Substitutions in a nanobody against YdeE

The target was YdeE from Rhodoferax, annotated as a predicted transcriptional regulator.

Target sequence, possibly a single domain of the protein: MTTIFPPRLVQLAQPKQLAGIRTRTSNADEATPATGKIPALWGRFFSERVAQSVPGYTPQSALYGVYSGYASDAHGAYDLTAAVLSDTVPDGLVGSTVPAGEYLVFEGQGAMPATVVAVWGAVWQYFADAPAHPRTYAADFEEYSGDGRVAVYIGVQA

Starting nanobody, numbered sequentially along the chain: QVQLVESGGGSVQAGGSLRLSCAASGRDFSLYNMAWFRQAPGKERENVAVILAYDGSTYYAESVKGRFTISRDNAKNTVYLQMNSLKPEDTAVYYCAARAPHYIGSYLGGYYDYWGQGTQVTVSS

Predicted complex (target, then binder):
């Protein structure tokens, strides 16, 4: 049912440019409903038809969750941007840039949430003990391409 | 699918201690954030304690800090709530809850994905 693929090292030769909506949060804030922000961000993304407002969006376009603006590492504050690829930023939206560079890609296929849970579990396991490729914390992102596929890209040092 | 079953509730005098357990059946809990909630008669359900899957960080409501400790044993798929220095105000039904890491679909449904049936804790003077 759920398939998790071995992680792959990928070079992004060019930055990704994205447009969407953003919130600033932390894992501490997300621990409780009173302070959590991520579910509301995605809820707004869909209810306001954010993706559909971006030039070039089609039903085949992937949707992105971009983690950036890290205050420190995964324990600190960060930005999450719910977005689609776009070279332009419509009024009322914000832009996000994923830098060119090296990324470890953790991919899964299957029903949600089990698949995305397992993919993030693989990320945590990989980086838990002296990883071959330390994280940069410049930008990381989730890519949702439909069909039950999710890929998590983690920025790493060369 | 995750099913959660609480145990360890009961009656205790003020100043006493109880340990609640939350056993999972089905999937491995190691990837889920776990929480305890409680609901006293006539009050809204409140978050009591949270333990994160990623790094084991814990968070507590102000009313229980220093008295309650959440912990987890991933080998046994069990979450615990150690409750010390109990007060009559702690009387409530206690619920275990599990939450997947947030993702694009997290806005559908409640903030926590799975809930137990609850276990009663009664603290008397």
């Amino acid at each position: 049912m759920t398939t998790i693929f071995p992680p792959r090292l990928v070079q992004l030769a060019q930055p990704k440019q994205l447009a969407g909506i953003r919130t600033r949060t932390s894992n501490a804030d997300e621990a409780t409903p009173a302070t959590g922000k991520i579910p509301a961000l995605w809820g707004r993304f869909f209810s306001e038809r954010v993706a559909q407002s971006v030039p070039g969006y089609t039903p085949q376009s992937a949707l992105y969750g971009v983690y950036s603006g890290y205050a420190s590492d995964a324990h600190g504050a960060y930005d999450l941007t719910a977005a689609v690829l776009s070279d332009t930023v419509p009024d009322g939206l914000v832009g996000s840039t994923v830098p060119a560079g090296e990324y470890l890609v953790f991919e899964g296929q299957g029903a949600m949430p089990a698949t995305v849970v397992a993919v993030w579990g693989a990320v945590w396991q990989y980086f838990a003990d002296a990883p071959a490729h330390p994280r940069t914390y410049a930008a990381d992102f989730e890519e949702y391409s439909g069909d039950g596929r999710v890929a998590v890209y983690i920025g790493v040092q060369a | 699918q995750v099913q959660l079953v609480e145990s360890g509730g009961g009656s205790v005098q003020a100043g006493g201690s109880l340990r609640l357990s939350c056993a999972a059946s089905g999937r491995d809990f190691s990837l889920y954030n776990m929480a305890w909630f409680r609901q006293a008669p006539g009050k809204e359900r409140e978050n009591v304690a949270v333990i994160l899957a990623y790094d084991g960080s814990t968070y507590y409501a102000e009313s229980v800090k220093g008295r309650f400790t959440i912990s987890r044993d991933n080998a046994k798929n069990t979450v615990y709530l150690q409750m010390n220095s109990l007060k009559p105000e702690d009387t409530a039904v206690y619920y275990c809850a599990a939450r997947a890491p947030h993702y694009i679909g997290s806005y559908l449904g409640g903030y926590y994905d799975y809930w137990g049936q609850g276990t009663q804790v009664t603290v008397s003077s």

All the structures and binding effects described here were computed, and nothing was measured.

Round 1. Y111R, in CDR3, came out far behind the starting design in the prediction. The binder's Tyr111 had hydrogen-bonded to both the side chain and the backbone of target Glu30 while lying against Thr32, Pro33, Gly36 and Pro39. With arginine there, the nanobody could not be placed reliably. A positive charge near a glutamate looks attractive, but a flexible, charged side chain probably could not replace a flat ring on this proline-lined surface. The starting design remained the running best.

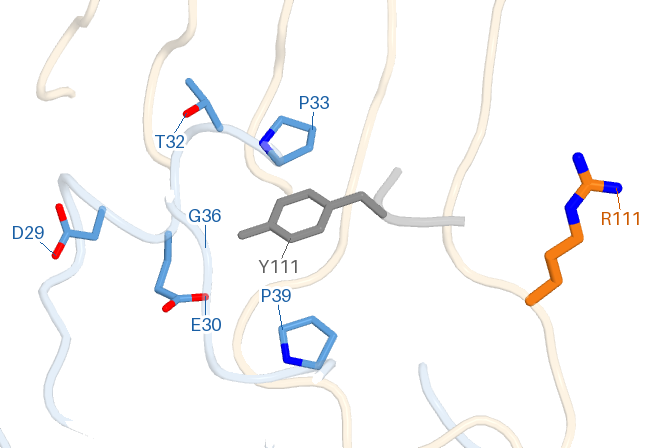
Y111R laid onto the earlier pose, with the old side chain in gray, the new one in orange and target residues, including Glu30, Pro33 and Pro39, in blue. Only one of the repeated predictions is pictured each time, with dashes for its possible hydrogen bonds; the text counts only contacts that most of the models share.

Round 2. A53P/Y103F gave a much poorer predicted binder and was dropped. In CDR2, Ala53 had touched target Trp124, whereas proline made no consistent contact. In CDR3, Tyr103 had covered target Met112, Pro113 and Val116, and phenylalanine kept only Val116. The binder's Leu31 and Pro101 also lost Trp124, and its Tyr54 lost Ala74, although its Ala100 picked up Pro113. Such scattered losses suggested that the loops had shifted, but either substitution could have been responsible.

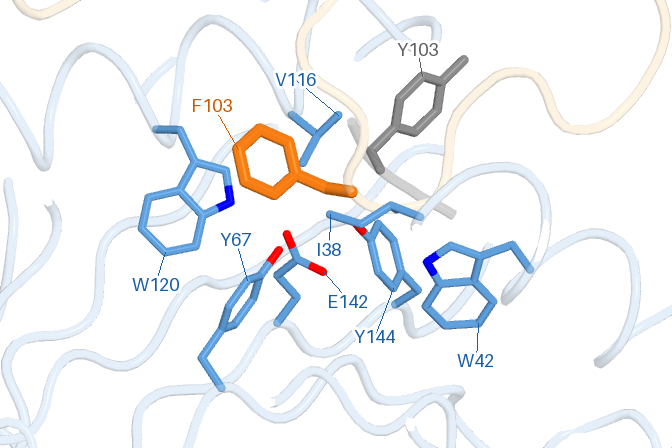
Y103F, shown with target residues including Trp42, Val116 and Trp120.

Round 3. With L31V/I104V, the modelled interaction got far weaker, and the pair was discarded. The binder's Leu31, in CDR1, had rested on target Val117, Gly121 and Trp124. Its Ile104, in CDR3, had sat among target Trp42, Phe46, Leu63 and Tyr144, with its backbone hydrogen-bonded to Tyr144. The variant had no dependable binding geometry. Each valine removed just one carbon, so a close hydrophobic fit may have mattered at one or both sites.

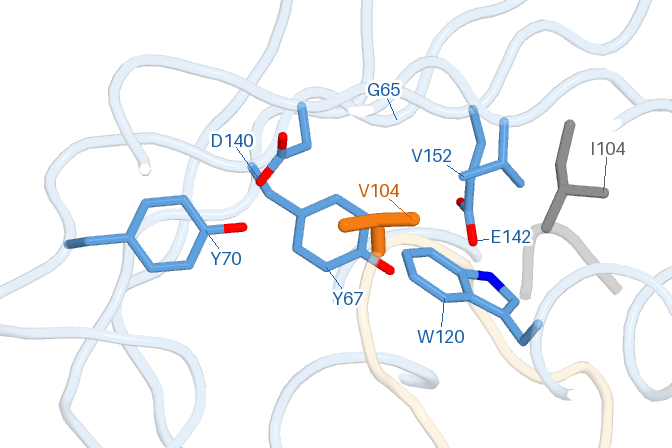
I104V superposed on the earlier pose, with target residues including Tyr67, Trp120 and Glu142.

Round 4. P101G/Y111R fell far behind the running best in the prediction. The binder's Pro101 had contacted target Val117 and Trp124, and glycine would remove that surface while making CDR3 more flexible. Tyr111 again gave up its place by target Glu30 and Pro33, and no convincing complex emerged. Since Y111R alone had been enough to do that, this round said little about position 101. Neither substitution was kept.

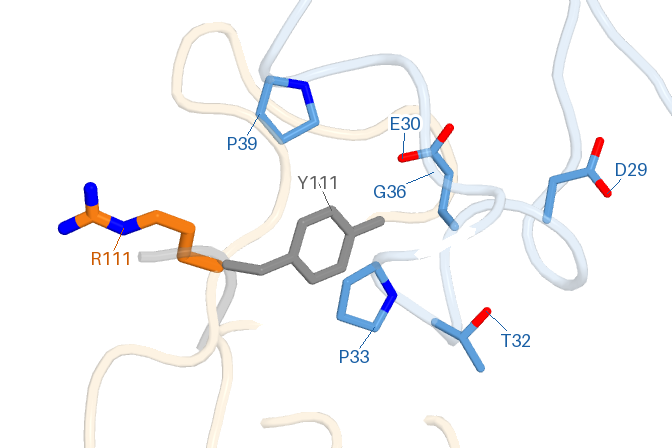
Y111R in the double variant, overlaid on the earlier pose near target Glu30, Thr32, Pro33 and Pro39.

Round 5. Y112L, on its own, made the nanobody a far poorer predicted binder. This CDR3 tyrosine had hydrogen-bonded to the backbone of target Ala31 and leaned on Pro33. With leucine, the binding mode became uncertain. Leucine is hydrophobic but has neither a hydroxyl nor an aromatic face, so the site probably needed one or both. Tyr112 stayed.

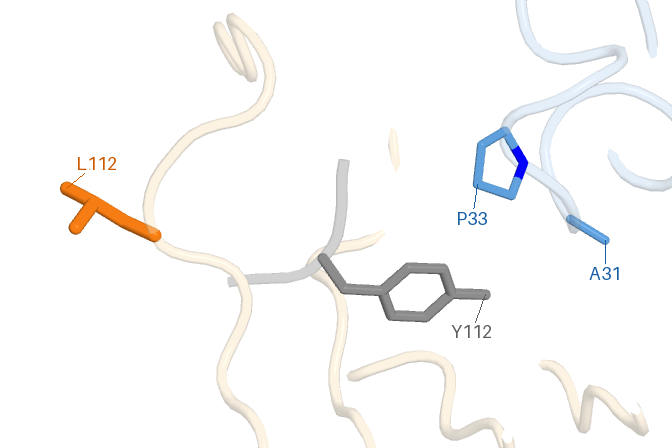
Y112L placed on the earlier pose beside target Ala31 and Pro33.

Round 6. The modelled interaction weakened greatly with D55T/Y107I, and the running best was unchanged. Asp55 in CDR2 had touched and hydrogen-bonded to target His75. Tyr107 in CDR3 had lain along a target helix, across Pro39, Trp42, Gly43 and Phe46. The variant yielded no trustworthy pose. A branched isoleucine would plausibly cover that helix less well than a broad ring, though the loss of the aspartate could also have contributed.

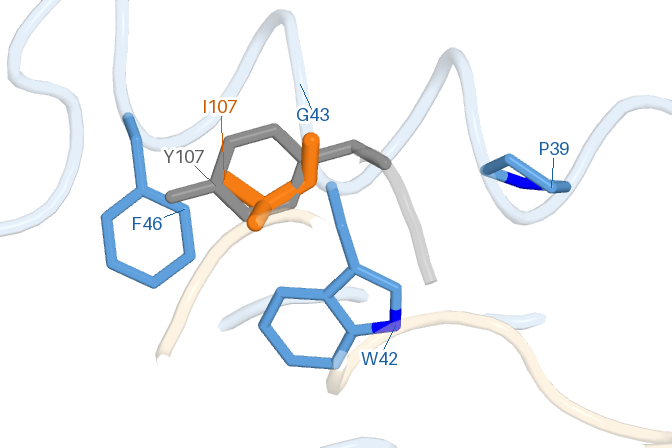
Y107I set on the earlier pose, against target Pro39, Trp42, Gly43 and Phe46.

Round 7. L52D/Y54E, both in CDR2, came out a long way behind in the prediction and was rejected. The binder's Leu52 had touched target Asn27, and its Tyr54 had contacted Ala74, His75 and Trp124. The prediction found no reliable placement for the variant. Carboxylates are costly to bury, and putting them next to the binder's own Asp55 concentrated negative charge where uncharged side chains had met the target. That was a likely explanation, although it did not separate the two substitutions.

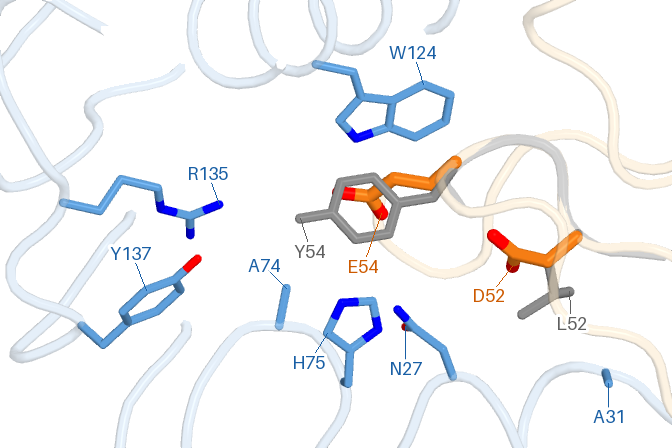
L52D/Y54E mapped onto the earlier pose, with target residues including Asn27, Ala74, His75 and Trp124.

Round 8. Y54W came out ahead in the prediction and became the running best. The binder's new tryptophan kept the tyrosine's contacts with target Ala74, His75 and Trp124 and also reached Asn27. The larger ring system appeared to span the space between a target loop and the neighbouring helices more fully. As this was the only substitution, the gain could be assigned to position 54.

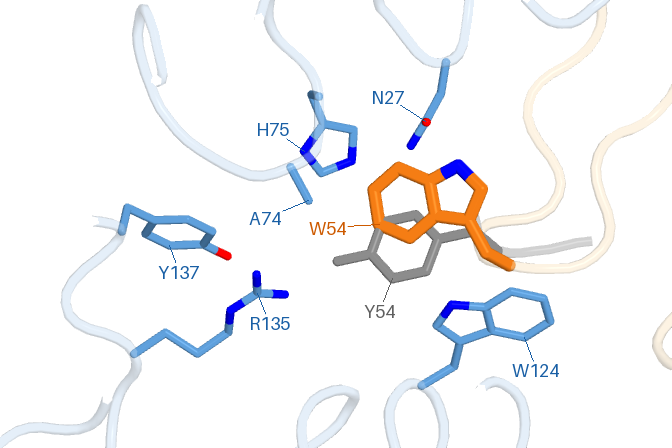
Y54W among target residues including Asn27, Ala74, His75 and Trp124.

Round 9. Y59W/I104T produced a much poorer predicted binder than the Trp54 design and was not carried forward. Tyr59 in CDR2 had rested on target Ala28 and Ala31, and Ile104 had occupied the hydrophobic site around target Trp42 and Phe46. No well-defined complex was obtained. Threonine is smaller and more polar than isoleucine, which would suit that site poorly, while tryptophan might have been too bulky against the alanines.

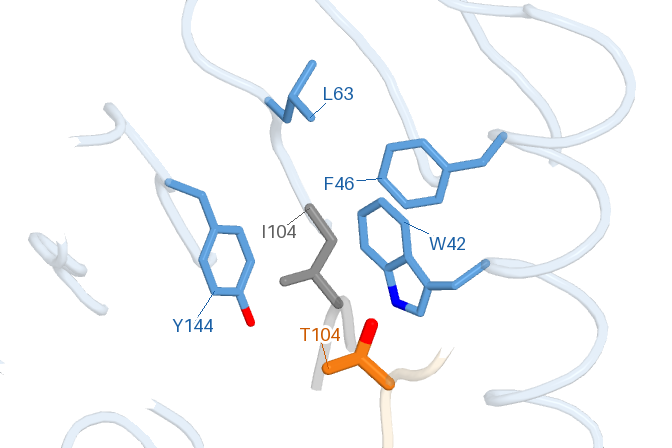
I104T laid over the earlier pose, with target Trp42, Phe46, Leu63 and Tyr144.

Round 10. After W54Y/A100P, the modelled interaction was far weaker, so Trp54 and Ala100 were retained. The binder's Trp54 had contacted target Asn27, Ala74, His75 and Trp124, and in the running best its Ala100 touched target Pro113. The variant's position on the target was uncertain. Tyrosine at 54 had supported a defined pose in the starting design, so suspicion fell mainly on the proline, which may have forced an unsuitable backbone shape on CDR3.

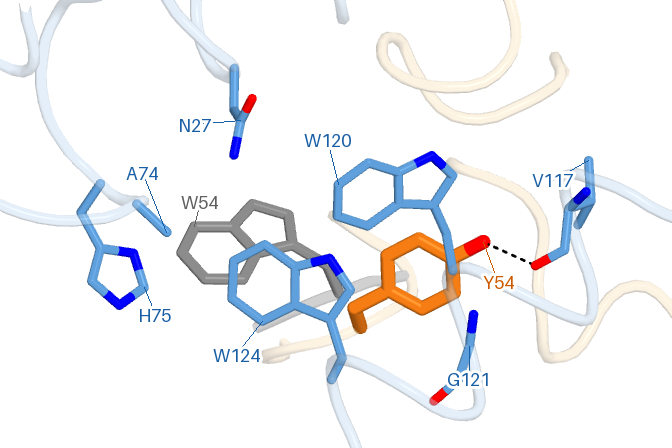
W54Y with nearby target residues, including Asn27, Ala74, His75 and Trp124.

Round 11. Y59I was a poorer predicted binder than the running best and was set aside. The binder's isoleucine still touched target Ala28 but no longer reached Ala31. Farther away, the binder's His102 lost its hydrogen bond to target Glu30 and its Ser106 lost Pro39, while its Tyr111 gained contact with Glu30. The shorter side chain seemed to cover less of this helix and, in this background, to let CDR3 settle slightly differently.

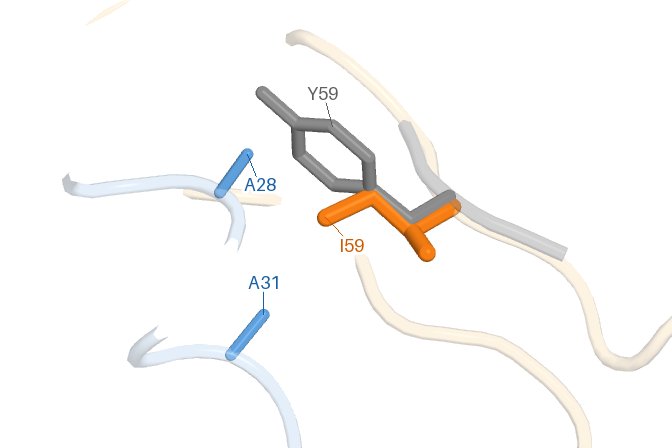
Y59I next to target Ala28 and Ala31.

Round 12. The prediction put V50F/R99I far behind, and the Trp54 design remained the running best. Val50 in CDR2 had touched target Ala31, and Arg99 in CDR3 had hydrogen-bonded to the backbone of target Glu30. The variant could not be positioned with any certainty. Phenylalanine may have crowded a spot that suited valine, and an isoleucine side chain could not make the arginine's hydrogen bond, but their separate effects were unknown.

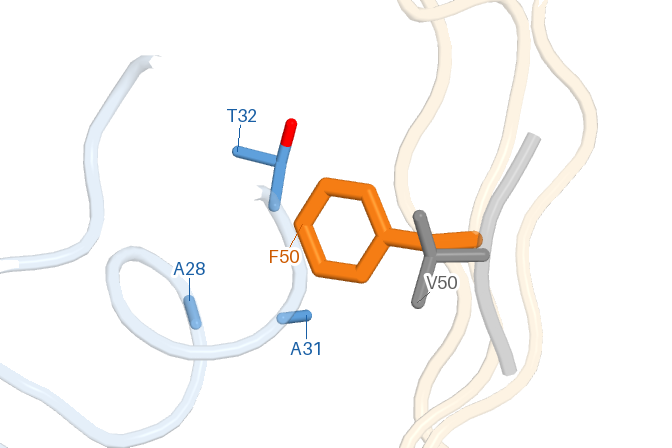
V50F beside target Ala28, Ala31 and Thr32.

Round 13. G110D/D113T strengthened the modelled interaction, and both substitutions joined Trp54 in the new running best. Neither of these CDR3 positions had a consistent contact with the target before or after, so the contacts did not explain the gain. The pair moved a negative charge along the loop and replaced a flexible glycine. It might have helped to hold the binder's intervening Tyr111 and Tyr112 in place, but that was only a guess.

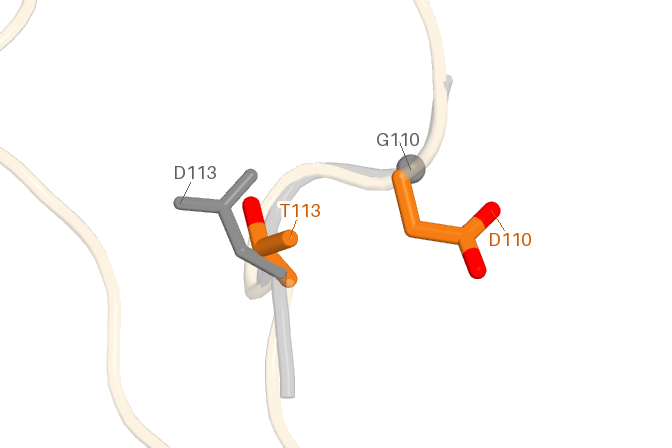
G110D/D113T, with no target residue close enough to be drawn.

Round 14. R99Y/Y107F came out far behind the new running best in the prediction and was dropped. The binder's Tyr99 touched target Pro33 instead of bonding to the Glu30 backbone. Its Phe107 kept Phe46 but lost Pro39, Trp42 and Gly43. The binder's His102 also left target Glu30 and Ile38 for Tyr67 and Trp120, forming a hydrogen bond to Tyr67. CDR3 appeared to have been reseated, and its new contacts did not make up for the old ones. Which substitution moved it was unclear.

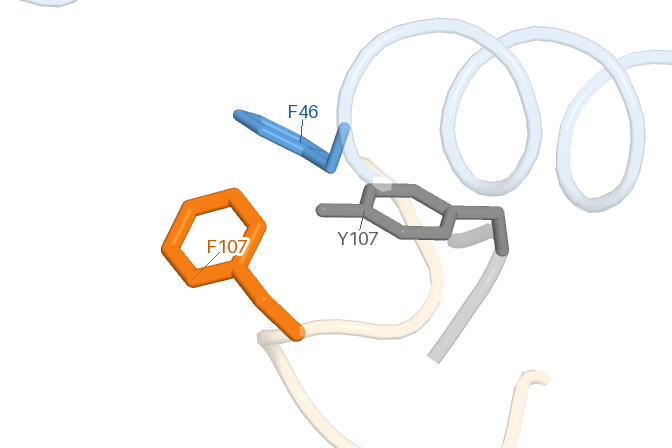
Y107F near target Phe46, with the old binder laid onto the new pose.

Round 15. I104G/Y107F made the modelled interaction much weaker, leaving the running best as it was. Glycine removed the whole binder side chain that had met target Trp42, Phe46, Leu63 and Tyr144, and phenylalanine removed the hydroxyl from the ring lying by Pro39 and Gly43. No reliable pose resulted. An emptied hydrophobic site was a plausible cause, but Phe107 had also been present in round 14 and could not be cleared.

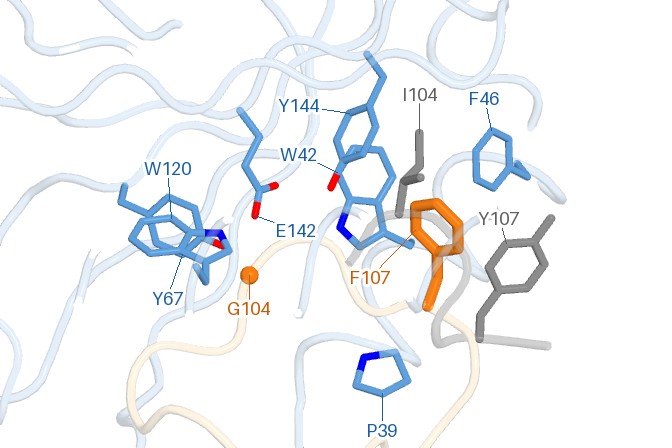
I104G/Y107F, with target residues including Pro39, Trp42, Phe46 and Tyr144.

Round 16. Y59I/H102N gave a better predicted binder, and both substitutions were kept. The binder's Ile59 again touched only target Ala28. Its Asn102 kept the hydrogen bond to Glu30 and the contact with Ile38, but no longer reached Pro39. The binder's Tyr111 gained contact with Glu30, while its Arg99 lost the bond to that residue's backbone. In round 11, Y59I had come with the loss of the hydrogen bond from position 102, so the compact amide may have held Glu30 better alongside Ile59. However, H102N was never tried alone, and Asp110 and Thr113 had arrived in the meantime, so the asparagine could not be given sole credit.

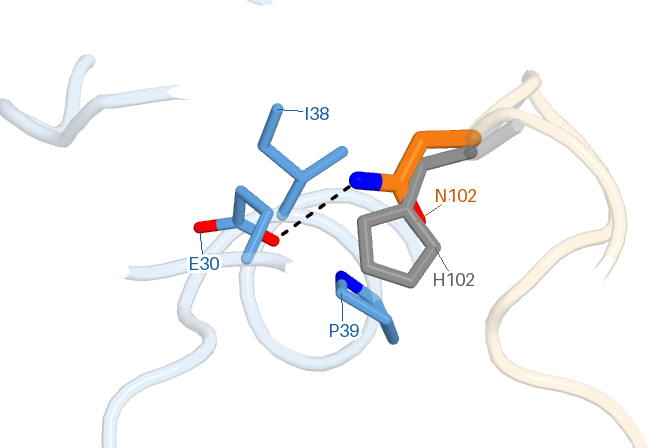
H102N with target Glu30, Ile38 and Pro39.

The best design overall was the one from round 16, carrying Y54W/Y59I/H102N/G110D/D113T. It was a far better predicted binder than the starting nanobody, and its interface was modelled with confidence.

Final sequence: QVQLVESGGGSVQAGGSLRLSCAASGRDFSLYNMAWFRQAPGKERENVAVILAWDGSTIYAESVKGRFTISRDNAKNTVYLQMNSLKPEDTAVYYCAARAPNYIGSYLGDYYTYWGQGTQVTVSS

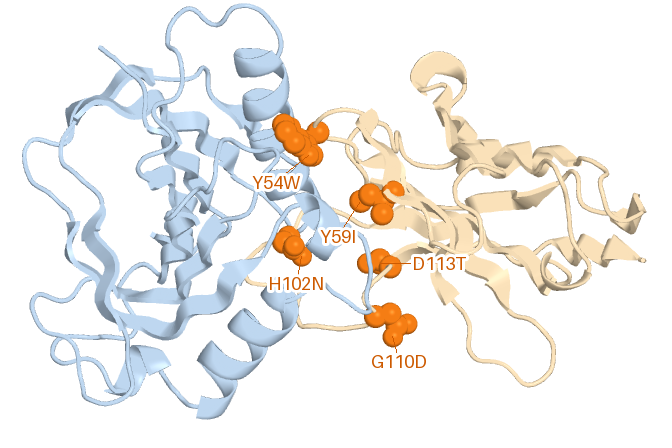
The whole final complex, with the target in pale blue, the binder in pale orange and the side chains that differ from the start as orange spheres.

Against this target, the predictions favored an interface carried mainly by CDR3. The clearest preferences were for tyrosine at binder positions 111 and 112, combining rings against target Pro33 with hydrogen bonds to Glu30 and Ala31. They also favored keeping Ile104 in the hydrophobic site formed by target Trp42, Phe46, Leu63 and Tyr144, Tyr107 along the adjoining helix, and Tyr103 over Met112, Pro113 and Val116, although the evidence for these came only from paired substitutions. At binder position 102, a neutral hydrogen-bonding partner for target Glu30 suited the final design.

Around target Trp124, the predictions favored a large aromatic side chain at binder position 54, with tryptophan ahead of tyrosine, supported by the nonpolar Leu31, Ala53 and Pro101. Position 59 depended on context, since isoleucine came out ahead only together with Asn102 and the Asp110/Thr113 pair, which itself helped without touching the target. The changes to avoid, going by the predictions, were arginine at 111 and leucine at 112 and, less certainly, smaller or polar residues at 104, acids at 52 and 54, and new prolines at 53 or 100.